# Fitting an antibody to the helices of an amidase immunity protein

A tyrosine on one helix of the target offers a binder two kinds of grip, an aromatic ring to lean against and a hydroxyl for hydrogen bonding. The target is a type VI secretion system amidase immunity protein from Acinetobacter rudis, and the binder is an antibody Fv. All structures and binding outcomes here are predictions, with no measurements behind them.

Target sequence: MTFANATDFKTTYCQTISNIATLSMTLRQDNKTLEYSQRYLKDQYLSQAQLDKGSEDYQAYAAVFDSLTQLAYDYPVATTQESKDLQIKAYAAQMRSTCAESIN

Starting design: VH: QVQLVQSGAEVQKPGASVKVSCKASGYTFLIGDINWVRQATGQGLEWMGWMDLEDGDTGYAQKFQGRVTLTRNTSISTAYMELTSLRSEDTAVYYCATPNALLARLGYMFAYWGQGTLVTVSS VL: DIQLTQSPSSLSASVGDSVTITCRASQGIDNELAWYQQRPGKVPEVLIYAASRRLSGVPSRFSGSGSGTDFTLTISSLQPEDVATYYCQKSDDEPFTFGQGTRLEIK

A model of the two together, with the target as the first chain:
């Protein structure tokens, strides 16, 4: 008897949230403006969601992208690359965990 | 753009095995699990199983349990489906397919499809 | 395992007609049902997700409805390019089963 993972789509979504969080904090640590980063992530990644920009689902995801980015900008820009890398990893892990808790 | 590119057509004899590859490219962070779906000529779509590219975990449709094995090579972003003990009824086009990871919260539907691989089983 | 049964198995209609295809699940799946179009010689493409929501670029003449066990796909003002086989798919949890398909032809 083989036990299958019954919640794979939820794991996939939260992994994607973690990836966007990684990109958001990377942009933060690279000193991009908040406005630039929010626009960039939506233009480059949300555009691939196969959703009309006027749709309710698009607007819901746009709010998620904007919130992930805004939260990343509450953190300071670190002074060393090692500290930047740690902040990026920590932020992504925290957003993945928050995502996983909110779905369950 | 996400693309799934499959290996070429196969001709096999009954009792043999076949291994079909599926290479993912493009915005790969949008790719969820790789699923395999087959379609016999003039017939419907039949889901065979899924594999998580990240950790290699799998689930199989009961019909194929014991005959199908899904594997991956993450260094080249490639999934594999191997079907053993082939019969003439296994003659079909085999597709790899994957959900859009952003949309997966709204349902597990296959937004991206490979071009299909014809596997012919004949004596 | 949850089974999906589509009706009808095939139909023939004229350009401009409105057609309805049904999909019945043997057990409840809330609204996690997708509809696919497969044109002759082409790979399947998602039209509708979450029972009623269109993907970008899908014409508004395609609409989905239903929840629980009974779902419909409606194609209003049928066009020649709508010749295809249509599938529903259970998208809630494995197995990710497809319906048997509905073949649409234009007379």
């Amino acid at each position: 008897m083989t036990f299958a993972n019954a919640t794979d789509f939820k794991t996939t979504y939260c992994q994607t949230i973690s990836n966007i969080a990684t990109l958001s904090m990377t942009l933060r640590q690279d000193n991009k403006t908040l406005e630039y980063s929010q626009r960039y992530l939506k233009d480059q990644y949300l555009s691939q969601a196969q959703l009309d920009k006027g749709s309710e689902d698009y607007q819901a995801y746009a709010a998620v992208f904007d919130s992930l980015t805004q939260l990343a900008y509450d953190y300071p820009v670190a002074t060393t690359q090692e500290s930047k890398d740690l902040q990026i990893k920590a932020y992504a892990a925290q957003m993945r965990s928050t995502c996983a808790e909110s779905i369950n | 753009q996400v693309q799934l590119v499959q290996s070429g057509a196969e001709v096999q004899k009954p009792g043999a095995s076949v291994k079909v590859s599926c290479k993912a490219s493009g915005y790969t962070f949008l790719i969820g699990d790789i699923n395999w779906v087959r379609q016999a000529t003039g017939q419907g779509l039949e889901w065979m199983g899924w594999m998580d590219l990240e950790d290699g975990d799998t689930g199989y449709a009961q019909k194929f349990q014991g005959r199908v094995t899904l594997t991956r090579n993450t260094s080249i972003s490639t999934a594999y489906m191997e079907l053993t003990s082939l019969r003439s009824e296994d003659t079909a086009v085999y597709y790899c397919a994957t959900p859009n990871a952003l949309l997966a919260r709204l349902g597990y539907m296959f937004a991206y499809w490979g071009q299909g691989t014809l596997v012919t089983v004949s004596s | 395992d949850i089974q999906l049964t589509q009706s009808p198995s095939s139909l023939s209609a004229s350009v401009g007609d409105s057609v309805t295809i049904t999909c019945r699940a043997s057990q409840g799946i809330d609204n996690e049902l997708a509809w696919y179009q497969q044109r002759p010689g082409k790979v399947p493409e998602v039209l509708i997700y979450a029972a009623s929501r269109r993907l970008s670029g899908v014409p508004s003449r395609f609409s989905g409805s239903g929840s629980g066990t009974d779902f419909t796909l409606t194609i209003s003002s049928l066009q020649p390019e709508d010749v295809a086989t249509y599938y529903c798919q259970k998208s809630d949890d494995e197995p990710f089963t497809f319906g048997q398909g509905t073949r649409l032809e234009i007379k």

H: and L: mark the antibody's heavy and light chains, each numbered sequentially, and unprefixed residues belong to the target. The tyrosine is Tyr61, which hydrogen-bonds to the backbone of H:Leu102 in CDR-H3. Each step is compared with the current lead, initially the starting design.

## Step 1: Glutamine in place of both H:Ala111 and L:Ser56

The two glutamines are predicted to be helpful, and this design becomes the current lead. In CDR-H3, alanine only grazes Gln50, whereas the longer amide reaches the backbone of Ala49 to form a hydrogen bond. In CDR-L2, glutamine gives up serine's bond to Asp52 but preserves the backbone pairing with Gln50. Either mutation could account for the gain.

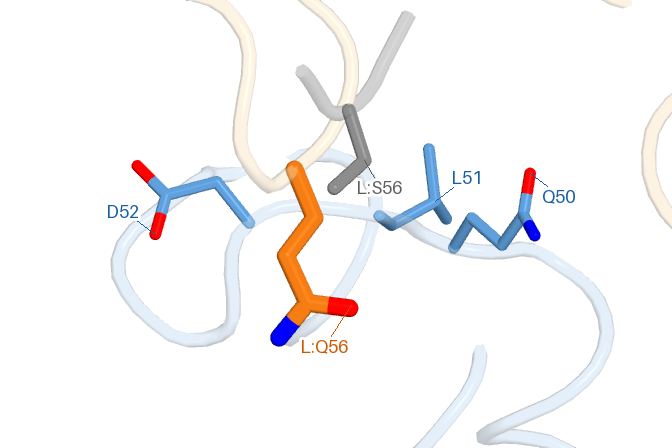
Glutamine (orange) in place of L:Ser56 (gray), beside target residues Gln50, Leu51 and Asp52 (blue). In every panel, a dashed line is a polar contact in that particular model; the description keeps to bonds found in a majority of the models.

## Step 2: Isoleucine in place of H:Phe29, valine in place of H:Asn100, tryptophan in place of H:Tyr108

By the model, this variant is more likely to bind, and all three mutations carry forward. In CDR-H1, isoleucine keeps phenylalanine's contacts with Asn19, Leu23 and Tyr45 but loses Ile20, and its backbone hydrogen bond moves from Thr16 to Asn19. Valine presents a nonpolar surface to Ala49, while tryptophan's broader ring covers Thr12 as well as Phe9. Better hydrophobic packing is a plausible shared explanation.

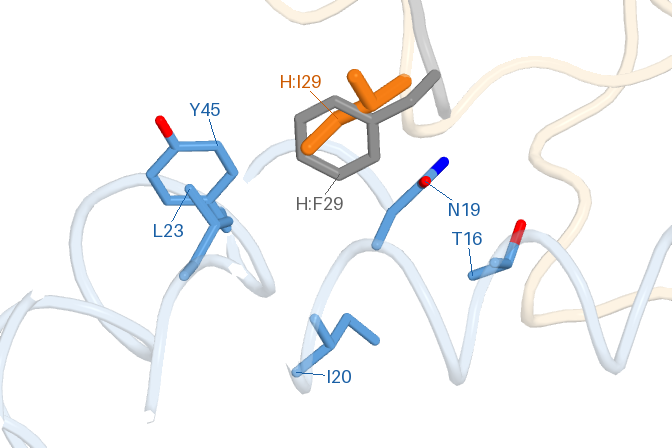
Isoleucine in place of H:Phe29, with Thr16, Asn19, Ile20, Leu23 and Tyr45.

## Step 3: Glutamine in place of H:Ala101

This mutation is predicted to be very damaging. The CDR-H3 alanine lies lightly against Thr12, Tyr13 and Thr16. Glutamine hydrogen-bonds to both threonines, but the antibody shifts and loses contacts with Gln44 and Gln48. The new bonds apparently cannot repay the cost of accommodating a longer side chain.

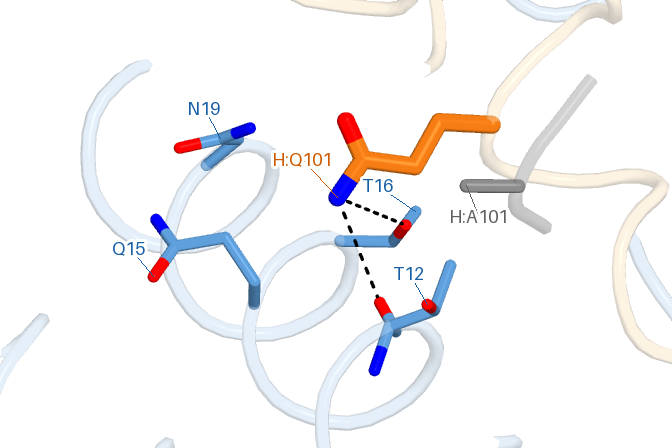
Glutamine in place of H:Ala101, with Thr12, Gln15, Thr16 and Asn19.

## Step 4: Lysine in place of H:Arg105

Lysine is predicted to be tolerated, without displacing the current lead. Arginine at this CDR-H3 position rests against Phe9 and Tyr13, and lysine keeps only Phe9. The guanidinium group seems to offer little that another long cation cannot.

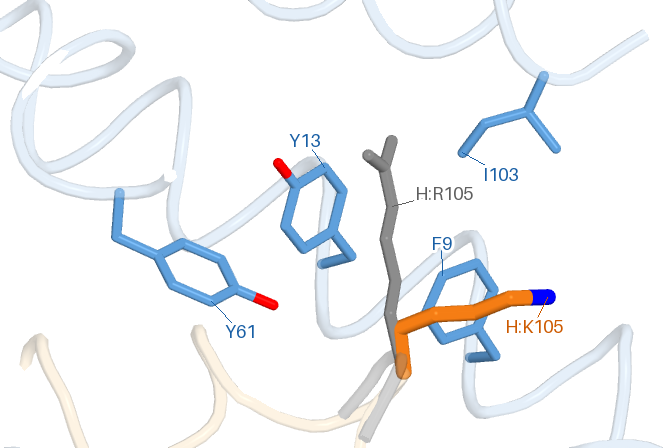
Lysine in place of H:Arg105, with Phe9, Tyr13, Tyr61 and Ile103.

## Step 5: Leucine in place of both H:Tyr27 and H:Ala101, lysine in place of L:Glu94

Together these are predicted to be strongly harmful. Without tyrosine's hydroxyl, H:Leu27 in CDR-H1 loses the hydrogen bond to Gln44. H:Leu101 presses against Thr12, and the CDR-L3 lysine meets Phe3. The pose moves, drawing H:Ala104 and H:Trp108 off Phe9. Crowding at H:101 is a likely contributor, though it is not isolated here.

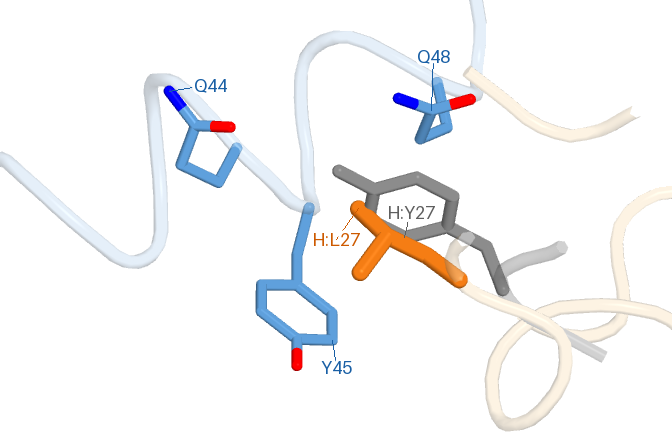
Leucine in place of H:Tyr27, with Gln44, Tyr45 and Gln48.

## Step 6: Proline in place of H:Ile29, tyrosine in place of H:Trp108, aspartate in place of H:Gln111

The model makes this variant much less likely to bind. Proline retains isoleucine's contacts, but tyrosine fails to hold Phe9 and Thr12, and the shorter aspartate loses glutamine's hydrogen bonds to Ala49 and Gln50. A carboxylate cannot donate a bond to a backbone carbonyl as an amide can. The antibody also shifts, and the blame cannot be divided.

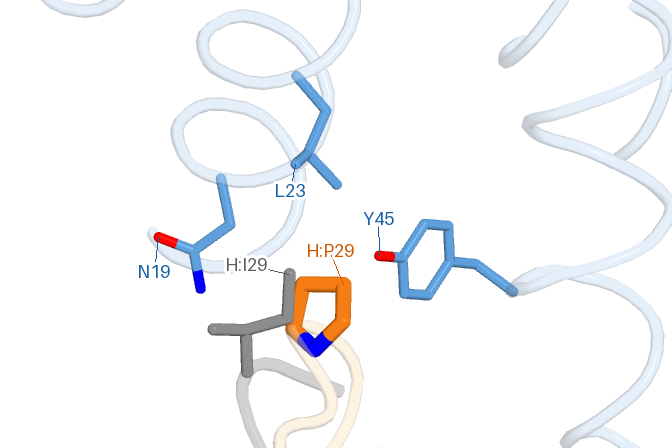
Proline in place of H:Ile29, with Asn19, Leu23 and Tyr45.

## Step 7: Glycine in place of H:Asp57, phenylalanine in place of H:Leu102, tyrosine in place of L:Asp93

Severe harm is predicted for this combination. Both aspartates, in CDR-H2 and CDR-L3, are marginal to the interface, as are their replacements. Phenylalanine keeps leucine's contacts with Thr16, Tyr61 and Phe65 and adds Leu46 and Ala49, yet H:Ile29 loses its hold on Asn19. The ring may overfill its space, although the other mutations could contribute.

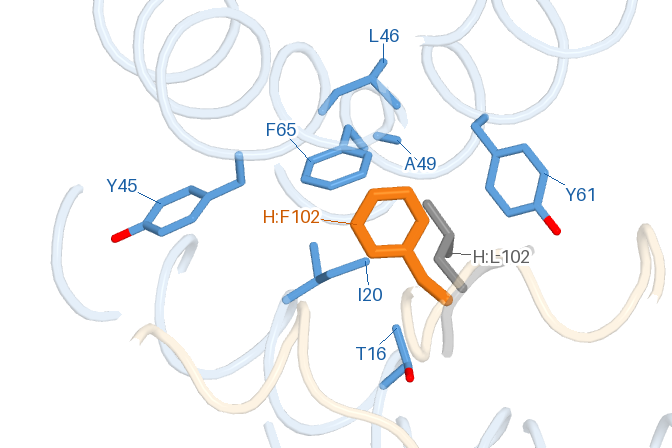
Phenylalanine in place of H:Leu102, with Thr16, Ile20, Tyr45, Leu46, Ala49, Tyr61 and Phe65.

## Step 8: Valine in place of H:Ala101

Valine is predicted to be highly damaging. Like alanine, it only brushes Thr12 and Thr16, but H:Tyr27 parts from Gln44. The local contacts explain little. Together with the glutamine result, this suggests that even modest extra bulk here disturbs the wider fit.

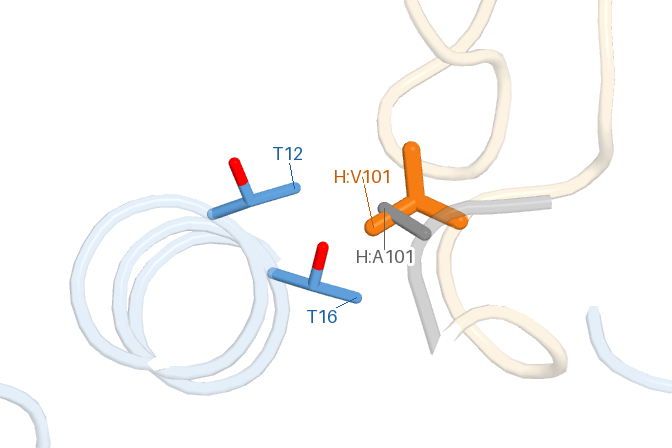
Valine in place of H:Ala101, with Thr12 and Thr16.

## Step 9: Tyrosine in place of H:Ala101, serine in place of H:Tyr112

This pair leaves the antibody far less likely to bind, by the model. The new ring lies against Thr12 and Thr16, while serine, at the end of CDR-H3, loses tyrosine's hydrogen bond to the Gln48 backbone. The pose shifts. Limited room at H:101 again fits, with the lost bond a possible further cost.

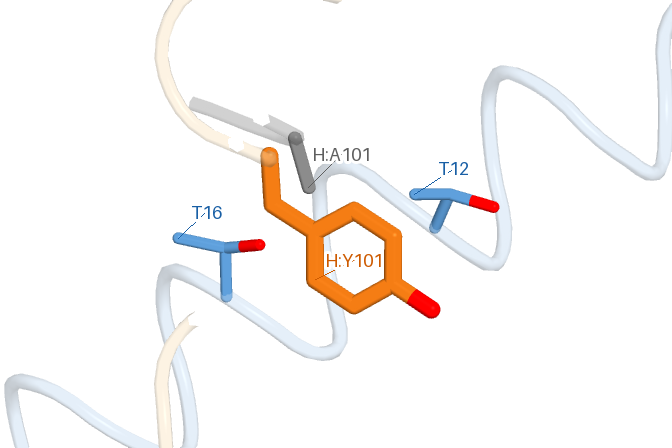
Tyrosine in place of H:Ala101, with Thr12 and Thr16.

## Step 10: Proline in place of H:Arg105

Proline is predicted to be advantageous, and the variant becomes the current lead. It touches Phe9 and Tyr13 just as arginine does. Its compact ring may sit well against these aromatics while holding the loop in a suitable shape. A like-charge approach between H:Asp33 and Asp8 also disappears, though that happens in the unfavorable steps 5 and 9 too.

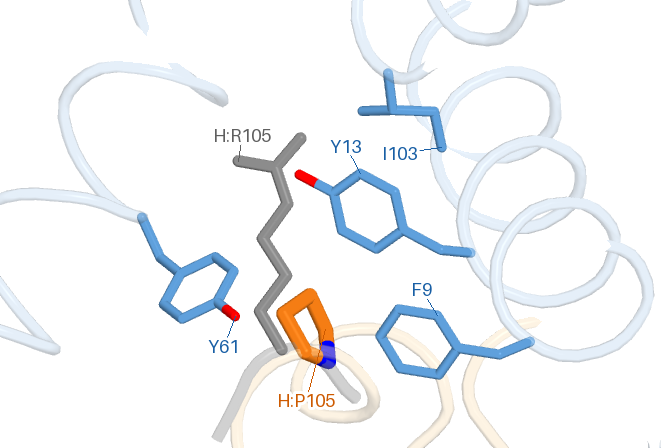
Proline in place of H:Arg105, with Phe9, Tyr13, Tyr61 and Ile103.

## Step 11: Glutamate in place of both H:Leu103 and L:Arg53, leucine in place of L:Glu94

These mutations are predicted to be severely damaging. The model cannot place the antibody reliably, so only the old contacts offer clues. H:Leu103 nestles among Ala49, Leu51 and Tyr61, a poor setting for a charge. L:Arg53 in CDR-L2 forms a salt bridge with Asp57, which glutamate would be expected to repel. L:Glu94 has no lasting contact to lose.

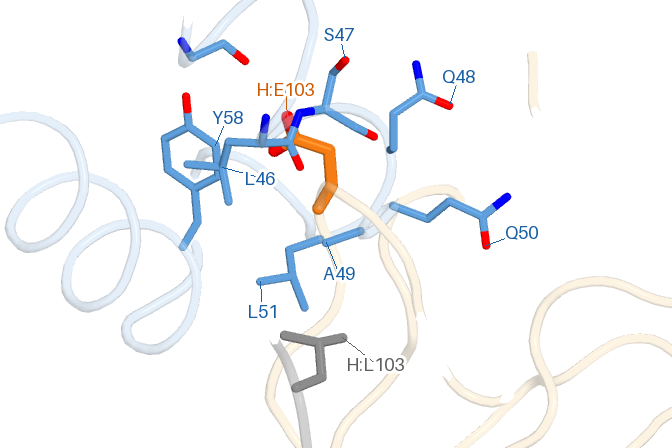
Glutamate in place of H:Leu103, laid onto the earlier design's pose, with Lys42, Leu46 through Leu51, and Tyr58.

## Step 12: Tyrosine in place of both H:Pro105 and L:Glu94, alanine in place of L:Asp93

By the model, binding becomes less likely. H:Tyr105 keeps proline's contact with Tyr13 but loses Phe9, and the new CDR-L3 residues scarcely reach the target. Giving up proline is a plausible cause, though not a demonstrated one.

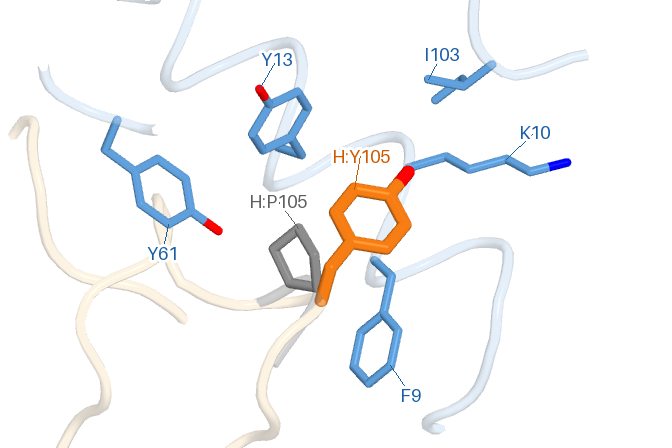
Tyrosine in place of H:Pro105, with Phe9, Lys10, Tyr13, Tyr61 and Ile103.

## Step 13: Isoleucine in place of H:Pro105

Isoleucine is predicted to be harmful. It retains Phe9 but not Tyr13, and H:Trp108 slips off Phe9. Nonpolar character alone seems insufficient, which points to proline's shape or backbone restraint as its advantage.

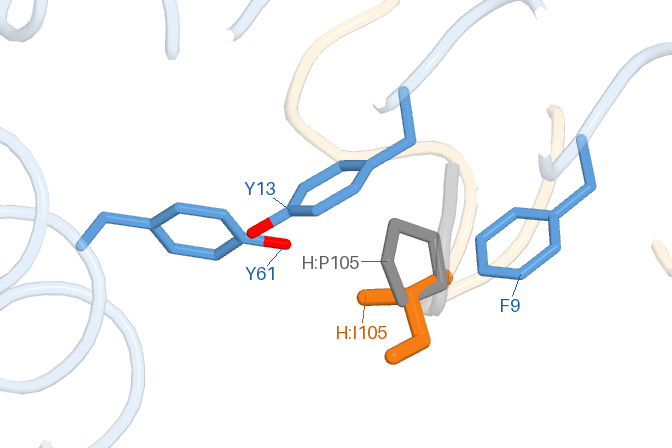
Isoleucine in place of H:Pro105, with Phe9, Tyr13 and Tyr61.

## Step 14: Asparagine in place of H:Ala104, tyrosine in place of H:Pro105

The prediction for this pair is one of heavy damage. Both positions still touch Phe9, and H:105 still touches Tyr13, so the contacts do not explain the result. A polar amide against Phe9, or a loop freed from proline's restraint, could be responsible.

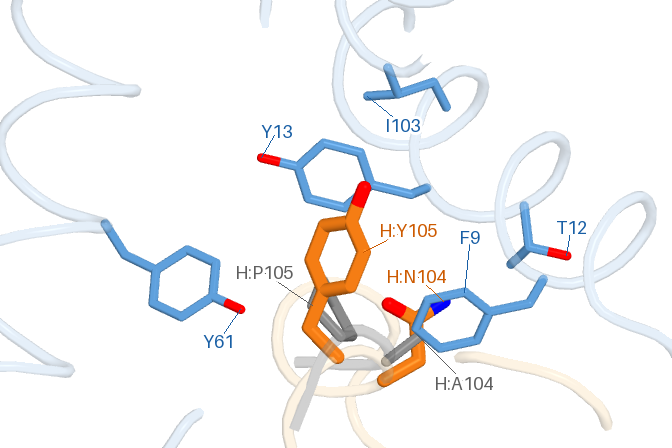
Asparagine in place of H:Ala104 and tyrosine in place of H:Pro105, with Phe9, Thr12, Tyr13, Tyr61 and Ile103.

## Step 15: Arginine in place of L:Leu55

With arginine, the antibody is less likely to bind, by the model. The CDR-L2 leucine skims Ala49, Gln50 and Leu51, whereas arginine lies against Gln50 and hydrogen-bonds to it. Partly burying a charge may cost more than that bond returns.

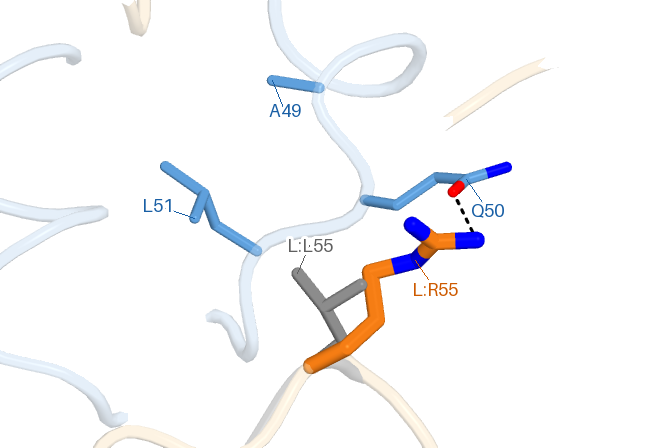
Arginine in place of L:Leu55, with Ala49, Gln50 and Leu51.

## Step 16: Isoleucine in place of H:Pro105, serine in place of L:Gln56, asparagine in place of L:Glu94

This set is predicted to be very harmful. Isoleucine here touches both Phe9 and Tyr13, and asparagine grazes Phe3 and Thr7. Serine keeps the backbone pairing with Gln50 but loses glutamine's packing against Gln50 and Leu51. Since isoleucine alone does less predicted harm, the light-chain mutations probably add to the loss.

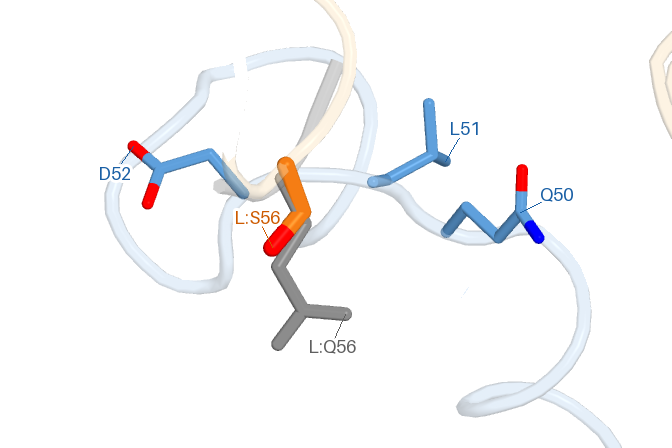
Serine in place of L:Gln56, with Gln50, Leu51 and Asp52.

## Step 17: Aspartate in place of H:Glu54, arginine in place of H:Pro105, threonine in place of L:Tyr49

Binding is far less likely for this variant, by the model, which finds no dependable placement for it. H:Glu54 in CDR-H2 only brushes Gln15, and arginine at H:105 is compatible with earlier leads. Suspicion therefore falls on the framework residue L:Tyr49, whose contact with Leu51 and hydrogen bond to Asp57 a short threonine is unlikely to reproduce.

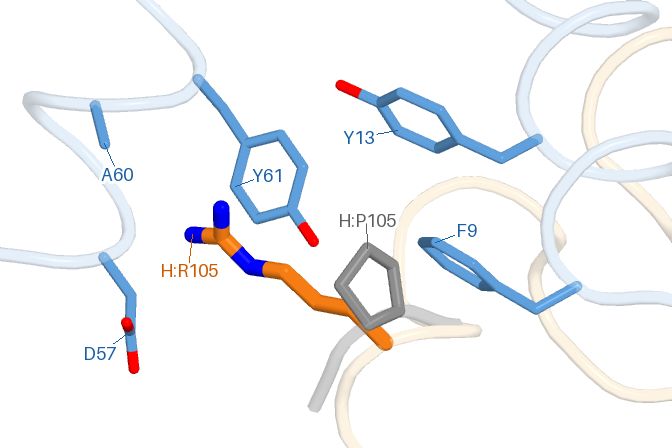
Arginine in place of H:Pro105, with Phe9, Tyr13, Asp57, Ala60 and Tyr61.

## The resulting design

The best design is that of step 10, which includes the mutations of steps 1 and 2. It is predicted to be far more likely to bind than the starting design, and its interface is modelled with confidence.

Final design: VH: QVQLVQSGAEVQKPGASVKVSCKASGYTILIGDINWVRQATGQGLEWMGWMDLEDGDTGYAQKFQGRVTLTRNTSISTAYMELTSLRSEDTAVYYCATPVALLAPLGWMFQYWGQGTLVTVSS VL: DIQLTQSPSSLSASVGDSVTITCRASQGIDNELAWYQQRPGKVPEVLIYAASRRLQGVPSRFSGSGSGTDFTLTISSLQPEDVATYYCQKSDDEPFTFGQGTRLEIK

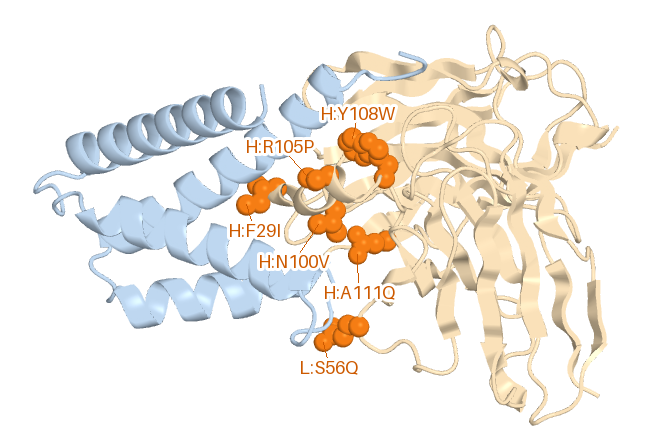
The final complex, with the target pale blue, the antibody pale orange and the side chains that differ from the start as orange spheres.

## What the target asks of a binder

The predictions favor a closely fitted, largely nonpolar CDR-H3. Leucines at H:102 and H:103 flank Tyr61, and valine at H:100 meets Ala49. Alanine at H:104, proline at H:105 and tryptophan at H:108 cover Phe9, with the proline also reaching Tyr13. H:101 is best left as alanine, since every larger residue tried there comes with a large predicted loss.

Around this core, the favored design sets isoleucine at H:29 against Leu23 and Tyr45, and uses tyrosines at H:27 and H:112 and glutamines at H:111 and L:56 to hydrogen-bond along the stretch from Gln44 to Gln50. Asp57 is met by the hydroxyl of L:Tyr49 and the positive charge of L:Arg53. Several of these preferences rest only on combined mutations and are less certain than those at H:101 and H:105.

The predictions discourage extra bulk against Thr12 and Thr16, new charges beside Ala49 and Leu51, and an acidic residue facing Asp57. An added hydrogen bond is no assurance of a gain, and appears to matter less than keeping the surrounding fit intact.